# Swaps in a minibinder against a Streptomyces ATP-binding cassette domain-containing protein

Target sequence: MAVRTTGVPVLAADGATVAVGGTTLLAPTTFAVAPGGFWCVTGGNGSGKTTLLRAFLGSRSLTGGSCSIGGEPADMARPSHRRVLASLVEPVPIARDMTLREQVSLVAASWYGNTSDTAGRAEGIIERLGLSPFVERFPHQVSSGQLQLFSLALTFVRPARAALLDEPERHLDDHRVGLVAGLIAERAEQGTAFLVATHEAALVEACDGRVELG

Starting binder sequence: ITEEQFDRVVADMYELNEQFEAIIRGRYVGVFREDQIDEHVEWFIRVMMKRLVELMHAYDPNADPGDFRGRIDELAEEFKRRLKKLFRALR

In silico complex, binder last:
């Protein structure tokens, strides 16, 4: 008998709704993302893509329905939910007085401890995202595209069973979008669930599922 | 390096600690077992002390941190205390 016949979705929404002052910011939305699922949230500006991601994070309160992480109502005050869910959703904390390398290493060490394996994790994501030539720079010394890749490095260097990415393609050319798409696909194959708010055709075409808003 | 210049380095180090705490409170840093907290704090302090020396050397490439050892040790202990408190609050 298969012990793993049915798994709890890592991310799920059931009629998730946000309305403020009579204005609907997110119409009722229902979906589930299984482990390893790569799902995209699509729709025009103002359709609720960022609102949906913020509902999972608790920075936007639902007015109806539910959002859940691992089968439990989403609550980032729970340590177990913080361990599961990584996010690239503004505001993204960045230390302006540390180099890019130092910050990626900081995040890695904060999850894994200070070991040679941890240093390898930091260097691996730096190299994967094409940041190696810039790692000794401070955030104000890099382009907006480089800063976006750096923010992705901070997001991907930690362990996660799920990731929420709000327009990860922002400020990136086609080549760099390809790097990001490849990284997402690789991590999804390893079991990470993704919910990606995006306008980028390359990302939408790579998705396993789709939440179309508005 | 003059004492006034070192005072400015100390002010910069407090600002850096605030940036560390913001990152820790953010979505990138997880929950630790009590026995892991000392290891993580020690790593953060080593990063901070490396930056402190670099800031001193920006004023005077020949600056010797040993000339301010007592104040540097006090600063390190203060930052350890703050970071341990923060990590425990997040557990």
């Amino acid at each position: 008998m298969a012990v793993r016949t049915t798994g709890v979705p890592v991310l799920a929404a059931d009629g998730a709704t946000v309305a403020v002052g009579g204005t609907t910011l997110l119409a009722p939305t229902t979906f589930a993302v299984a482990p390893g699922g790569f799902w995209c949230v699509t729709g025009g500006n103002g359709s609720g893509k960022t609102t949906l991601l913020r509902a999972f994070l608790g920075s936007r309160s639902l007015t109806g329905g539910s959002c859940s992480i691992g089968g439990e109502p989403a609550d980032m005050a729970r340590p177990s939910h913080r361990r599961v869910l990584a996010s690239l959703v503004e505001p993204v904390p960045i230390a302006r007085d540390m180099t890019l390398r130092e910050q990626v290493s900081l995040v890695a060490a904060s999850w894994y401890g200070n070991t040679s394996d941890t240093a390898g994790r930091a260097e691996g994501i730096i190299e994967r995202l094409g940041l190696s030539p810039f790692v000794e720079r401070f955030p104000h010394q890099v382009s907006s595209g480089q800063l976006q890749l750096f923010s992705l490095a901070l997001t991907f260097v930690r362990p996660a069973r799920a990731a929420l990415l709000d327009e990860p393609e922002r400020h990136l050319d086609d080549h760099r979008v390809g790097l990001v798409a490849g990284l997402i696909a690789e991590r999804a194959e390893q079991g990470t669930a993704f919910l990606v708010a995006t306008h980028e055709a390359a990302l939408v075409e790579a998705c396993d599922g789709r939440v179309e808003l508005g | 390096i003059t004492e006034e210049q070192f005072d400015r380095v100390v002010a910069d180090m407090y600002e850096l600690n605030e940036q560390f705490e913001a990152i820790i409170r953010g979505r990138y840093v997880g929950v630790f077992r009590e026995d892991q907290i000392d290891e993580h704090v020690e790593w953060f302090i080593r990063v901070m002390m490396k930056r402190l020396v670099e800031l001193m050397h920006a004023y005077d490439p020949n600056a010797d941190p040993g000339d301010f050892r007592g104040r540097i040790d006090e600063l390190a202990e203060e930052f350890k205390r703050r970071l341990k408190k923060l990590f425990r609050a997040l557990r």

All structures and outcomes here are computed predictions, and none has been checked by experiment.

## F20V/F32L

Problem: Binder Phe20 rests against target Met98, and binder Phe32 against target Ser110. What happens when both rings become smaller aliphatic groups?

Solution: The pair is predicted to be helpful, and this variant becomes the incumbent, the design on which further swaps are made. Val20 only grazes Met98, while Leu32 still meets Ser110. Less bulk may let neighbours settle, as binder Ile23 now reaches target Ile94, but neither swap can be credited alone.

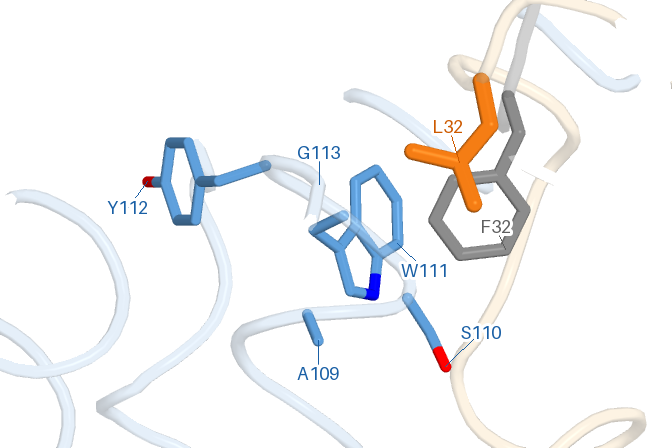
F32L near target Ser110, with the old binder overlaid on the new pose (old side chain gray, new orange, target blue). Dashes in these pictures mark polar contacts in a single prediction; the description keeps to bonds found in a majority of the models.

## Q19R/H40R

Problem: Binder Gln19 hydrogen-bonds to target Arg96 and Asp97. Binder His40 touches target Leu106 and Ala109 and hydrogen-bonds to Ser110. How do arginines compare?

Solution: The variant is expected to be a weaker binder. Arg19 keeps only a contact with target Ala95, while Arg40 leaves Leu106 and bonds to the target backbone at Ser110 and Trp111. Arginine may be too long for one or both sites.

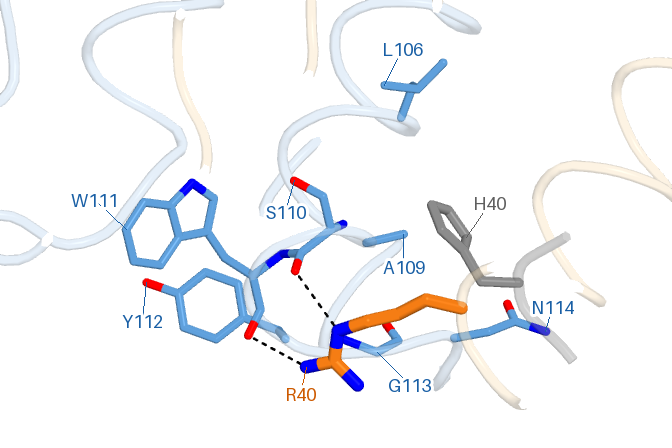
H40R among target Leu106, Ser110, Trp111 and Gly113.

## R27W/R51L

Problem: Binder Arg27 lies against target Val107 and Leu154. Binder Arg51 forms a salt bridge with target Glu102, bonds to the Asp97 backbone and touches Phe138. What if both become hydrophobic?

Solution: The result is a predicted loss. Trp27 adds contacts with target Val92 and Thr155, but Leu51 touches only target Met98. Losing the polar interactions of Arg51 is a plausible cause, though the swaps are not separated.

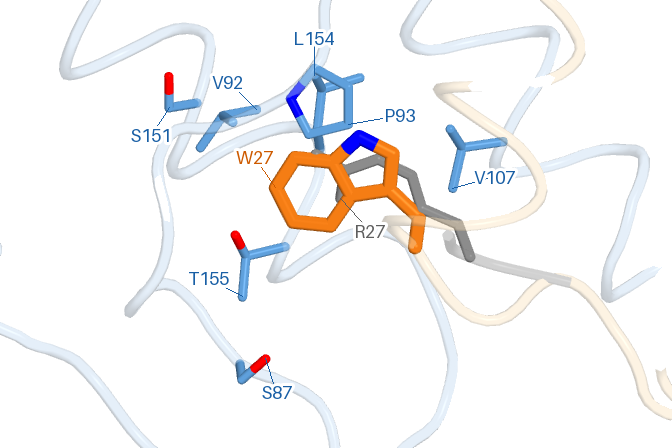
R27W beside target Val92, Val107, Leu154 and Thr155.

## F44I

Problem: Phe44, in the binder's second helix, contacts target Met98 and Leu106. What does isoleucine do here?

Solution: It brings a large predicted gain and joins the incumbent. Ile44 touches only Leu106, while binder His40 gains hydrogen bonds to the target backbone at Leu106 and Ser110. The compact, β-branched side chain may seat the helix better, even though binder Gln19 loses its bonds to target Asp97.

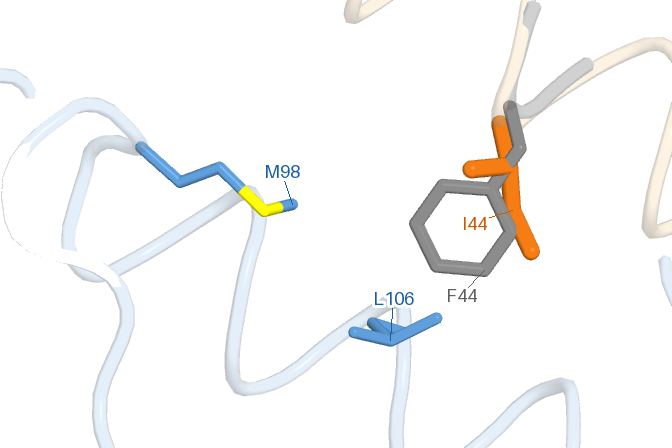
F44I beside target Met98 and Leu106.

## L32F/I44L

Problem: Binder Leu32 meets target Ser110, and binder Ile44 meets target Leu106. What follows from restoring Phe32 and exchanging Ile44 for its isomer?

Solution: This is predicted to be very damaging. Both positions keep their partners, but binder His40 loses its bond to the Leu106 backbone, and binder Ile23 leaves target Pro93 and Ile94. A changed shape at either position may displace these neighbours.

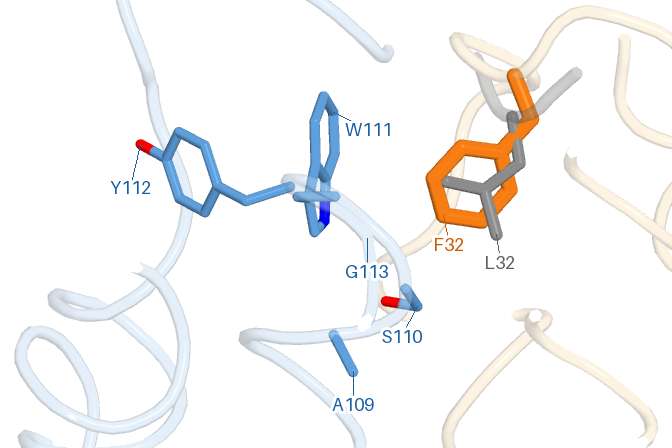
L32F near target Ala109, Ser110 and Trp111.

## V31W

Problem: Val31, in the binder's loop, touches target Arg83 and Trp111. Does a much larger side chain matter?

Solution: Tryptophan is predicted to be harmless, and the incumbent keeps valine. Trp31 holds the same partners and also reaches target Pro159. There seems to be room here, but little reward for filling it.

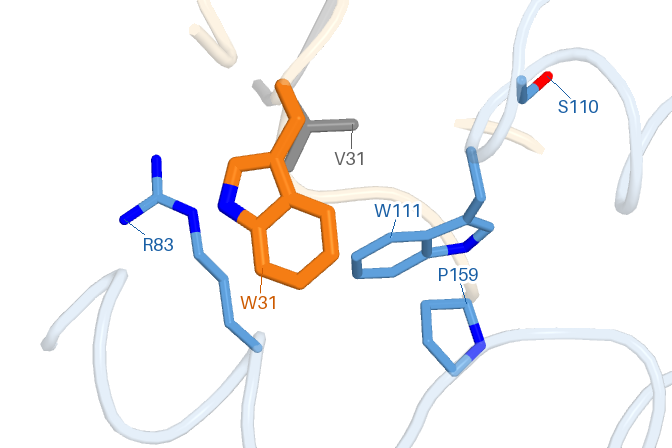
V31W with target Arg83, Trp111 and Pro159.

## L32F/E39H

Problem: Binder Leu32 sits against target Ser110, and the backbone of binder Glu39 bonds to target Asn114. How do phenylalanine and histidine fare?

Solution: Together they are expected to hurt badly. Phe32 stays on Ser110, His39 hardly reaches Asn114, and binder His40 loses its hold on target Leu106. Phe32 again accompanies a large predicted loss, which makes it a suspect, although it is never changed alone.

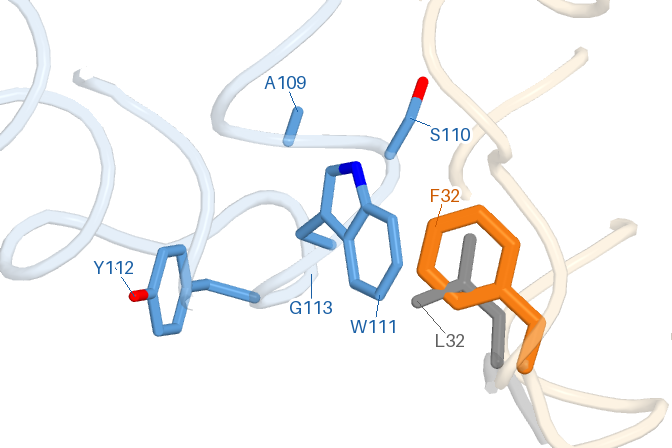
L32F alongside target Ala109 through Gly113.

## Y28Q/W43L

Problem: Tyr28, in the binder's loop, just brushes target Trp111, while binder Trp43 covers target Ser105, Leu106 and Asn114. What does removing both aromatics do?

Solution: The swaps are predicted to be tolerated, leaving the incumbent in place. The binder shifts, Gln28 hydrogen-bonds to target Gln103 and the Pro93 backbone, and Leu43 retains Leu106 and Asn114. New polar bonds may offset packing lost along the first helix.

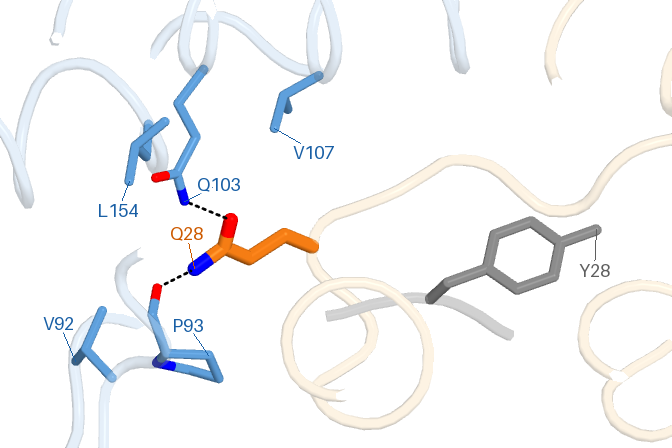
Y28Q near target Pro93 and Gln103, with the old binder overlaid on the new pose.

## V31Y/F87K

Problem: Binder Val31 contacts target Arg83 and Trp111, and Phe87, in the binder's third helix, contacts target Ser110. What comes of tyrosine and lysine?

Solution: This variant is expected to be a much weaker binder. Tyr31 keeps only Arg83, Lys87 scarcely meets Ser110, and binder His40 parts from target Leu106. Since position 31 accepts tryptophan, the likelier cause is a charge replacing the hydrophobic Phe87.

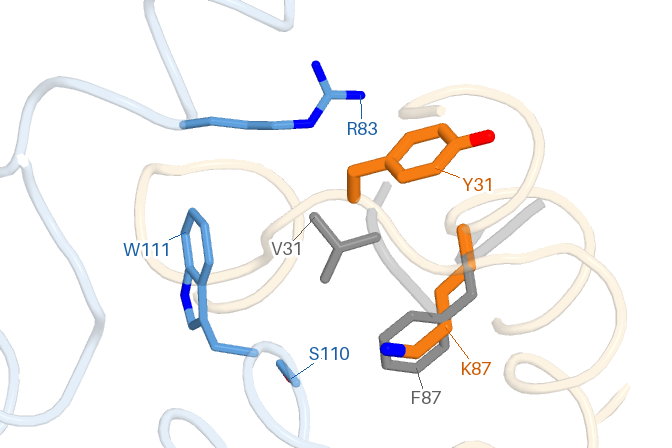
V31Y/F87K with target Arg83, Ser110 and Trp111.

## I23K

Problem: Ile23, in the binder's first helix, nestles among target Pro93, Ile94, Ala95 and Leu106. How does lysine compare?

Solution: A large predicted loss follows. Lys23 hydrogen-bonds to target Gln103 and the Pro93 backbone but gives up the nonpolar contacts. Those bonds probably cannot repay the cost of placing a charge in a hydrophobic patch.

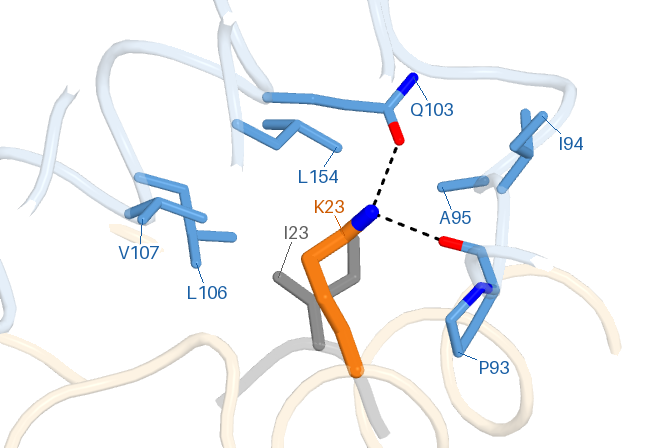
I23K among target Pro93, Ile94, Ala95, Gln103 and Leu106.

## E39D

Problem: Glu39, in the binder's second helix, bonds through its backbone to target Asn114. What does a shorter acid change?

Solution: Aspartate is predicted to be harmless but is not carried forward. Asp39 makes the same backbone bond, which presumably depends little on the acid's length.

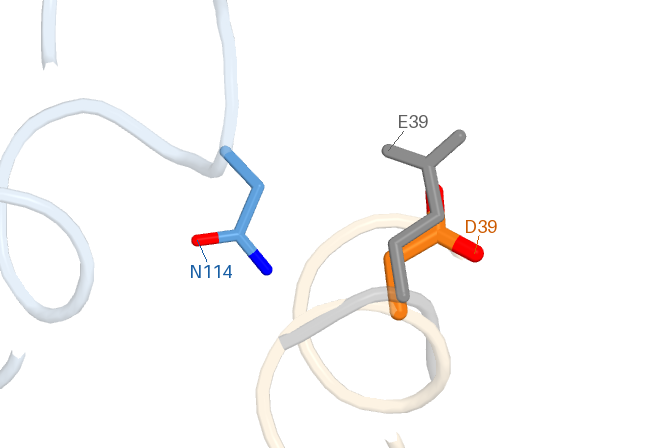
E39D beside target Asn114.

## W43T

Problem: Binder Trp43 lies across target Ser105, Leu106 and Asn114. What happens with a small polar residue instead?

Solution: Threonine is predicted to be tolerated, and the incumbent stands. Thr43 hydrogen-bonds to Asn114, and binder Gln19 regains its bonds to target Asp97. Together with the Leu43 variant, this suggests that the large ring is dispensable.

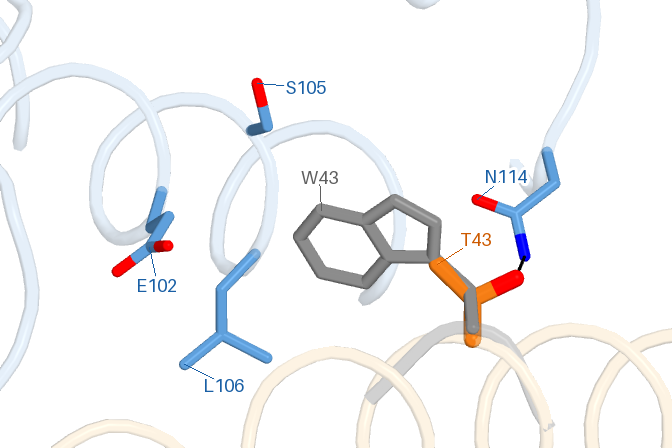
W43T near target Ser105, Leu106 and Asn114.

## G26K/V29G

Problem: Gly26, in the binder's first helix, has no consistent target partner, and Val29 in the following loop touches target Trp111. What if one gains a side chain and the other loses its own?

Solution: The pair is predicted to be advantageous and enters the incumbent. Lys26 lies along target Pro93 and hydrogen-bonds to Ser87 and the Val89 backbone. The backbone of Gly29 bonds to target Arg83. Lysine's reach, glycine's flexibility or both may be responsible.

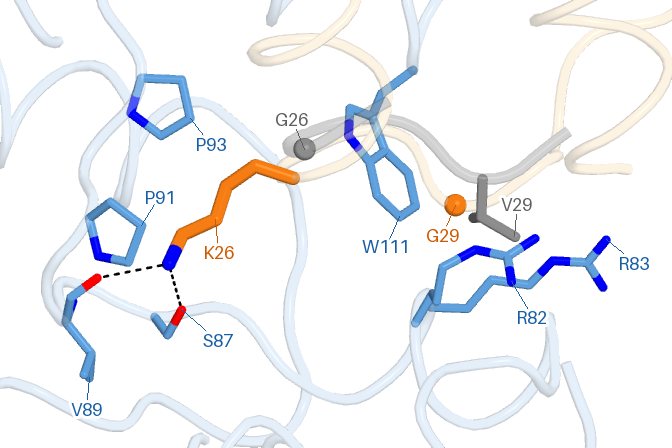
G26K/V29G with target Arg83, Ser87, Val89 and Pro93.

## K26Q/E39D

Problem: Binder Lys26 engages target Ser87, Val89 and Pro93, while binder Glu39 engages target Asn114. How do glutamine and aspartate perform?

Solution: The change is predicted to be neutral, so the incumbent remains. Gln26 stays on Pro93 and bonds to the target's Pro91 backbone, while Asp39 only skims Asn114. Position 26 apparently does not need a positive charge.

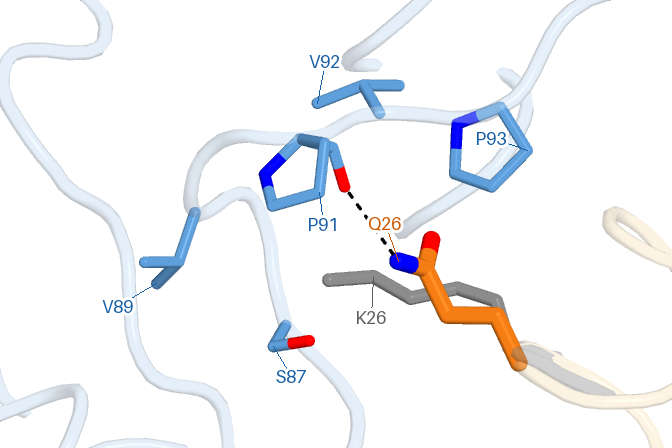
K26Q near target Ser87, Val89, Pro91 and Pro93.

## Y28F/G30D

Problem: In the binder's loop, Tyr28 touches target Ser110 and the Gly30 backbone bonds to target Arg83. What results from removing a hydroxyl and adding an acid?

Solution: These swaps are predicted to be harmful. Phe28 keeps Ser110, and Asp30 touches target Pro79 and forms a salt bridge with Arg83, but binder Gly29 loses its bond to that arginine. The loop may need glycine's flexibility, though the missing hydroxyl could also matter.

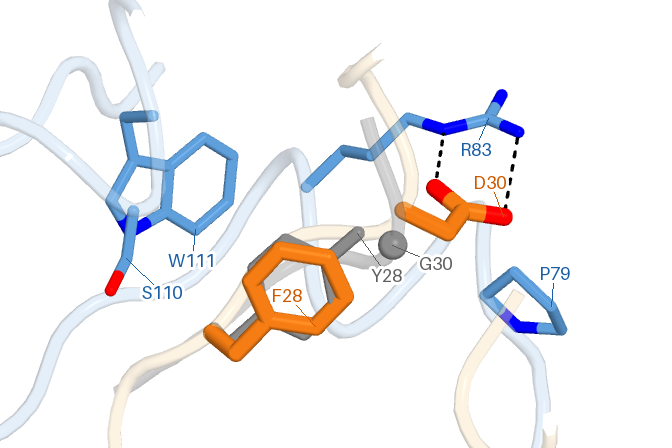
Y28F/G30D with target Pro79, Arg83 and Ser110.

## Q19E

Problem: Binder Gln19 touches target Ala95 and bonds to the Arg96 backbone. Does turning its amide into an acid matter?

Solution: Glutamate is predicted to be tolerated, and the incumbent keeps glutamine. Glu19 makes the same contacts, probably because either side chain can accept a hydrogen bond from the backbone.

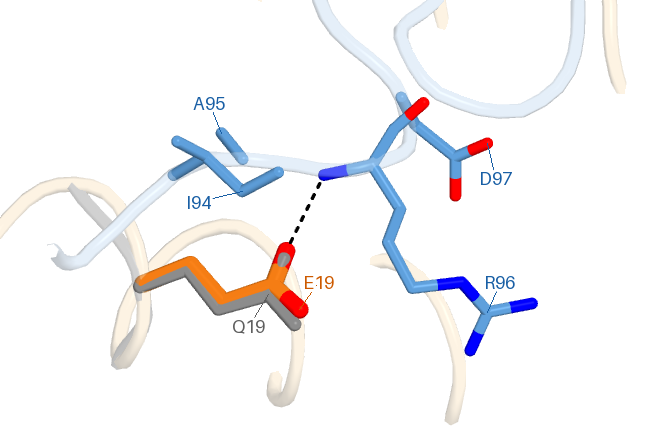
Q19E beside target Ala95, Arg96 and Asp97.

## R27I

Problem: Binder Arg27 rests on target Val107 and Leu154 and hydrogen-bonds to Ser87, Trp111 and Thr155. What does isoleucine do in its place?

Solution: It is expected neither to help nor to hurt, and is not adopted. Ile27 retains the Val107 contact and the bond from its own backbone to Trp111. The bonds made by arginine's side chain therefore seem to add little.

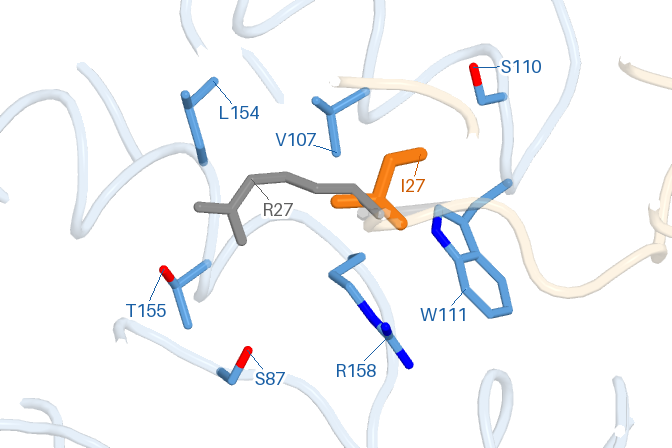
R27I among target Val107, Trp111, Leu154 and Thr155.

## F20V/G26K/V29G/F32L/F44I

The best design overall carries these swaps and is expected to be a much stronger binder than the start.

Final sequence: ITEEQFDRVVADMYELNEQVEAIIRKRYGGVLREDQIDEHVEWIIRVMMKRLVELMHAYDPNADPGDFRGRIDELAEEFKRRLKKLFRALR

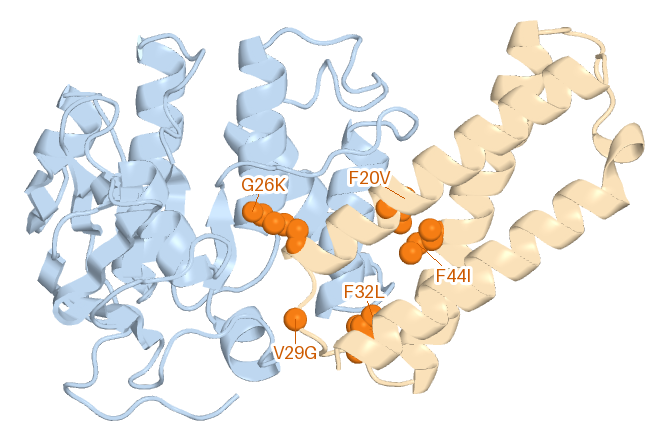
The final complex, with the target pale blue, the binder pale orange and side chains that differ from the start as orange spheres.

## What this target wants from a binder

The predictions favor compact hydrophobic side chains around target Leu106 and Pro93 to Ala95. Single swaps give the clearest evidence: isoleucine is strongly preferred over lysine at binder position 23 and over phenylalanine at 44. Binder His40 also appears important, since several variants with predicted losses loosen its hold on Leu106.

Paired swaps give less certain support to binder Val20, Leu32 and Phe87, to Arg51 opposite target Glu102, to a long polar residue at 26, and to glycines at 29 and 30 beside target Arg83. Binder positions 19, 27, 31, 39 and 43 each accept at least one alternative with little predicted change.

The predictions argue against lysine at 23 and phenylalanine at 44 and, more tentatively, against phenylalanine at 32 and lysine at 87. They do not reliably reward extra bulk, hydrogen bonds or salt bridges, especially where these displace existing contacts.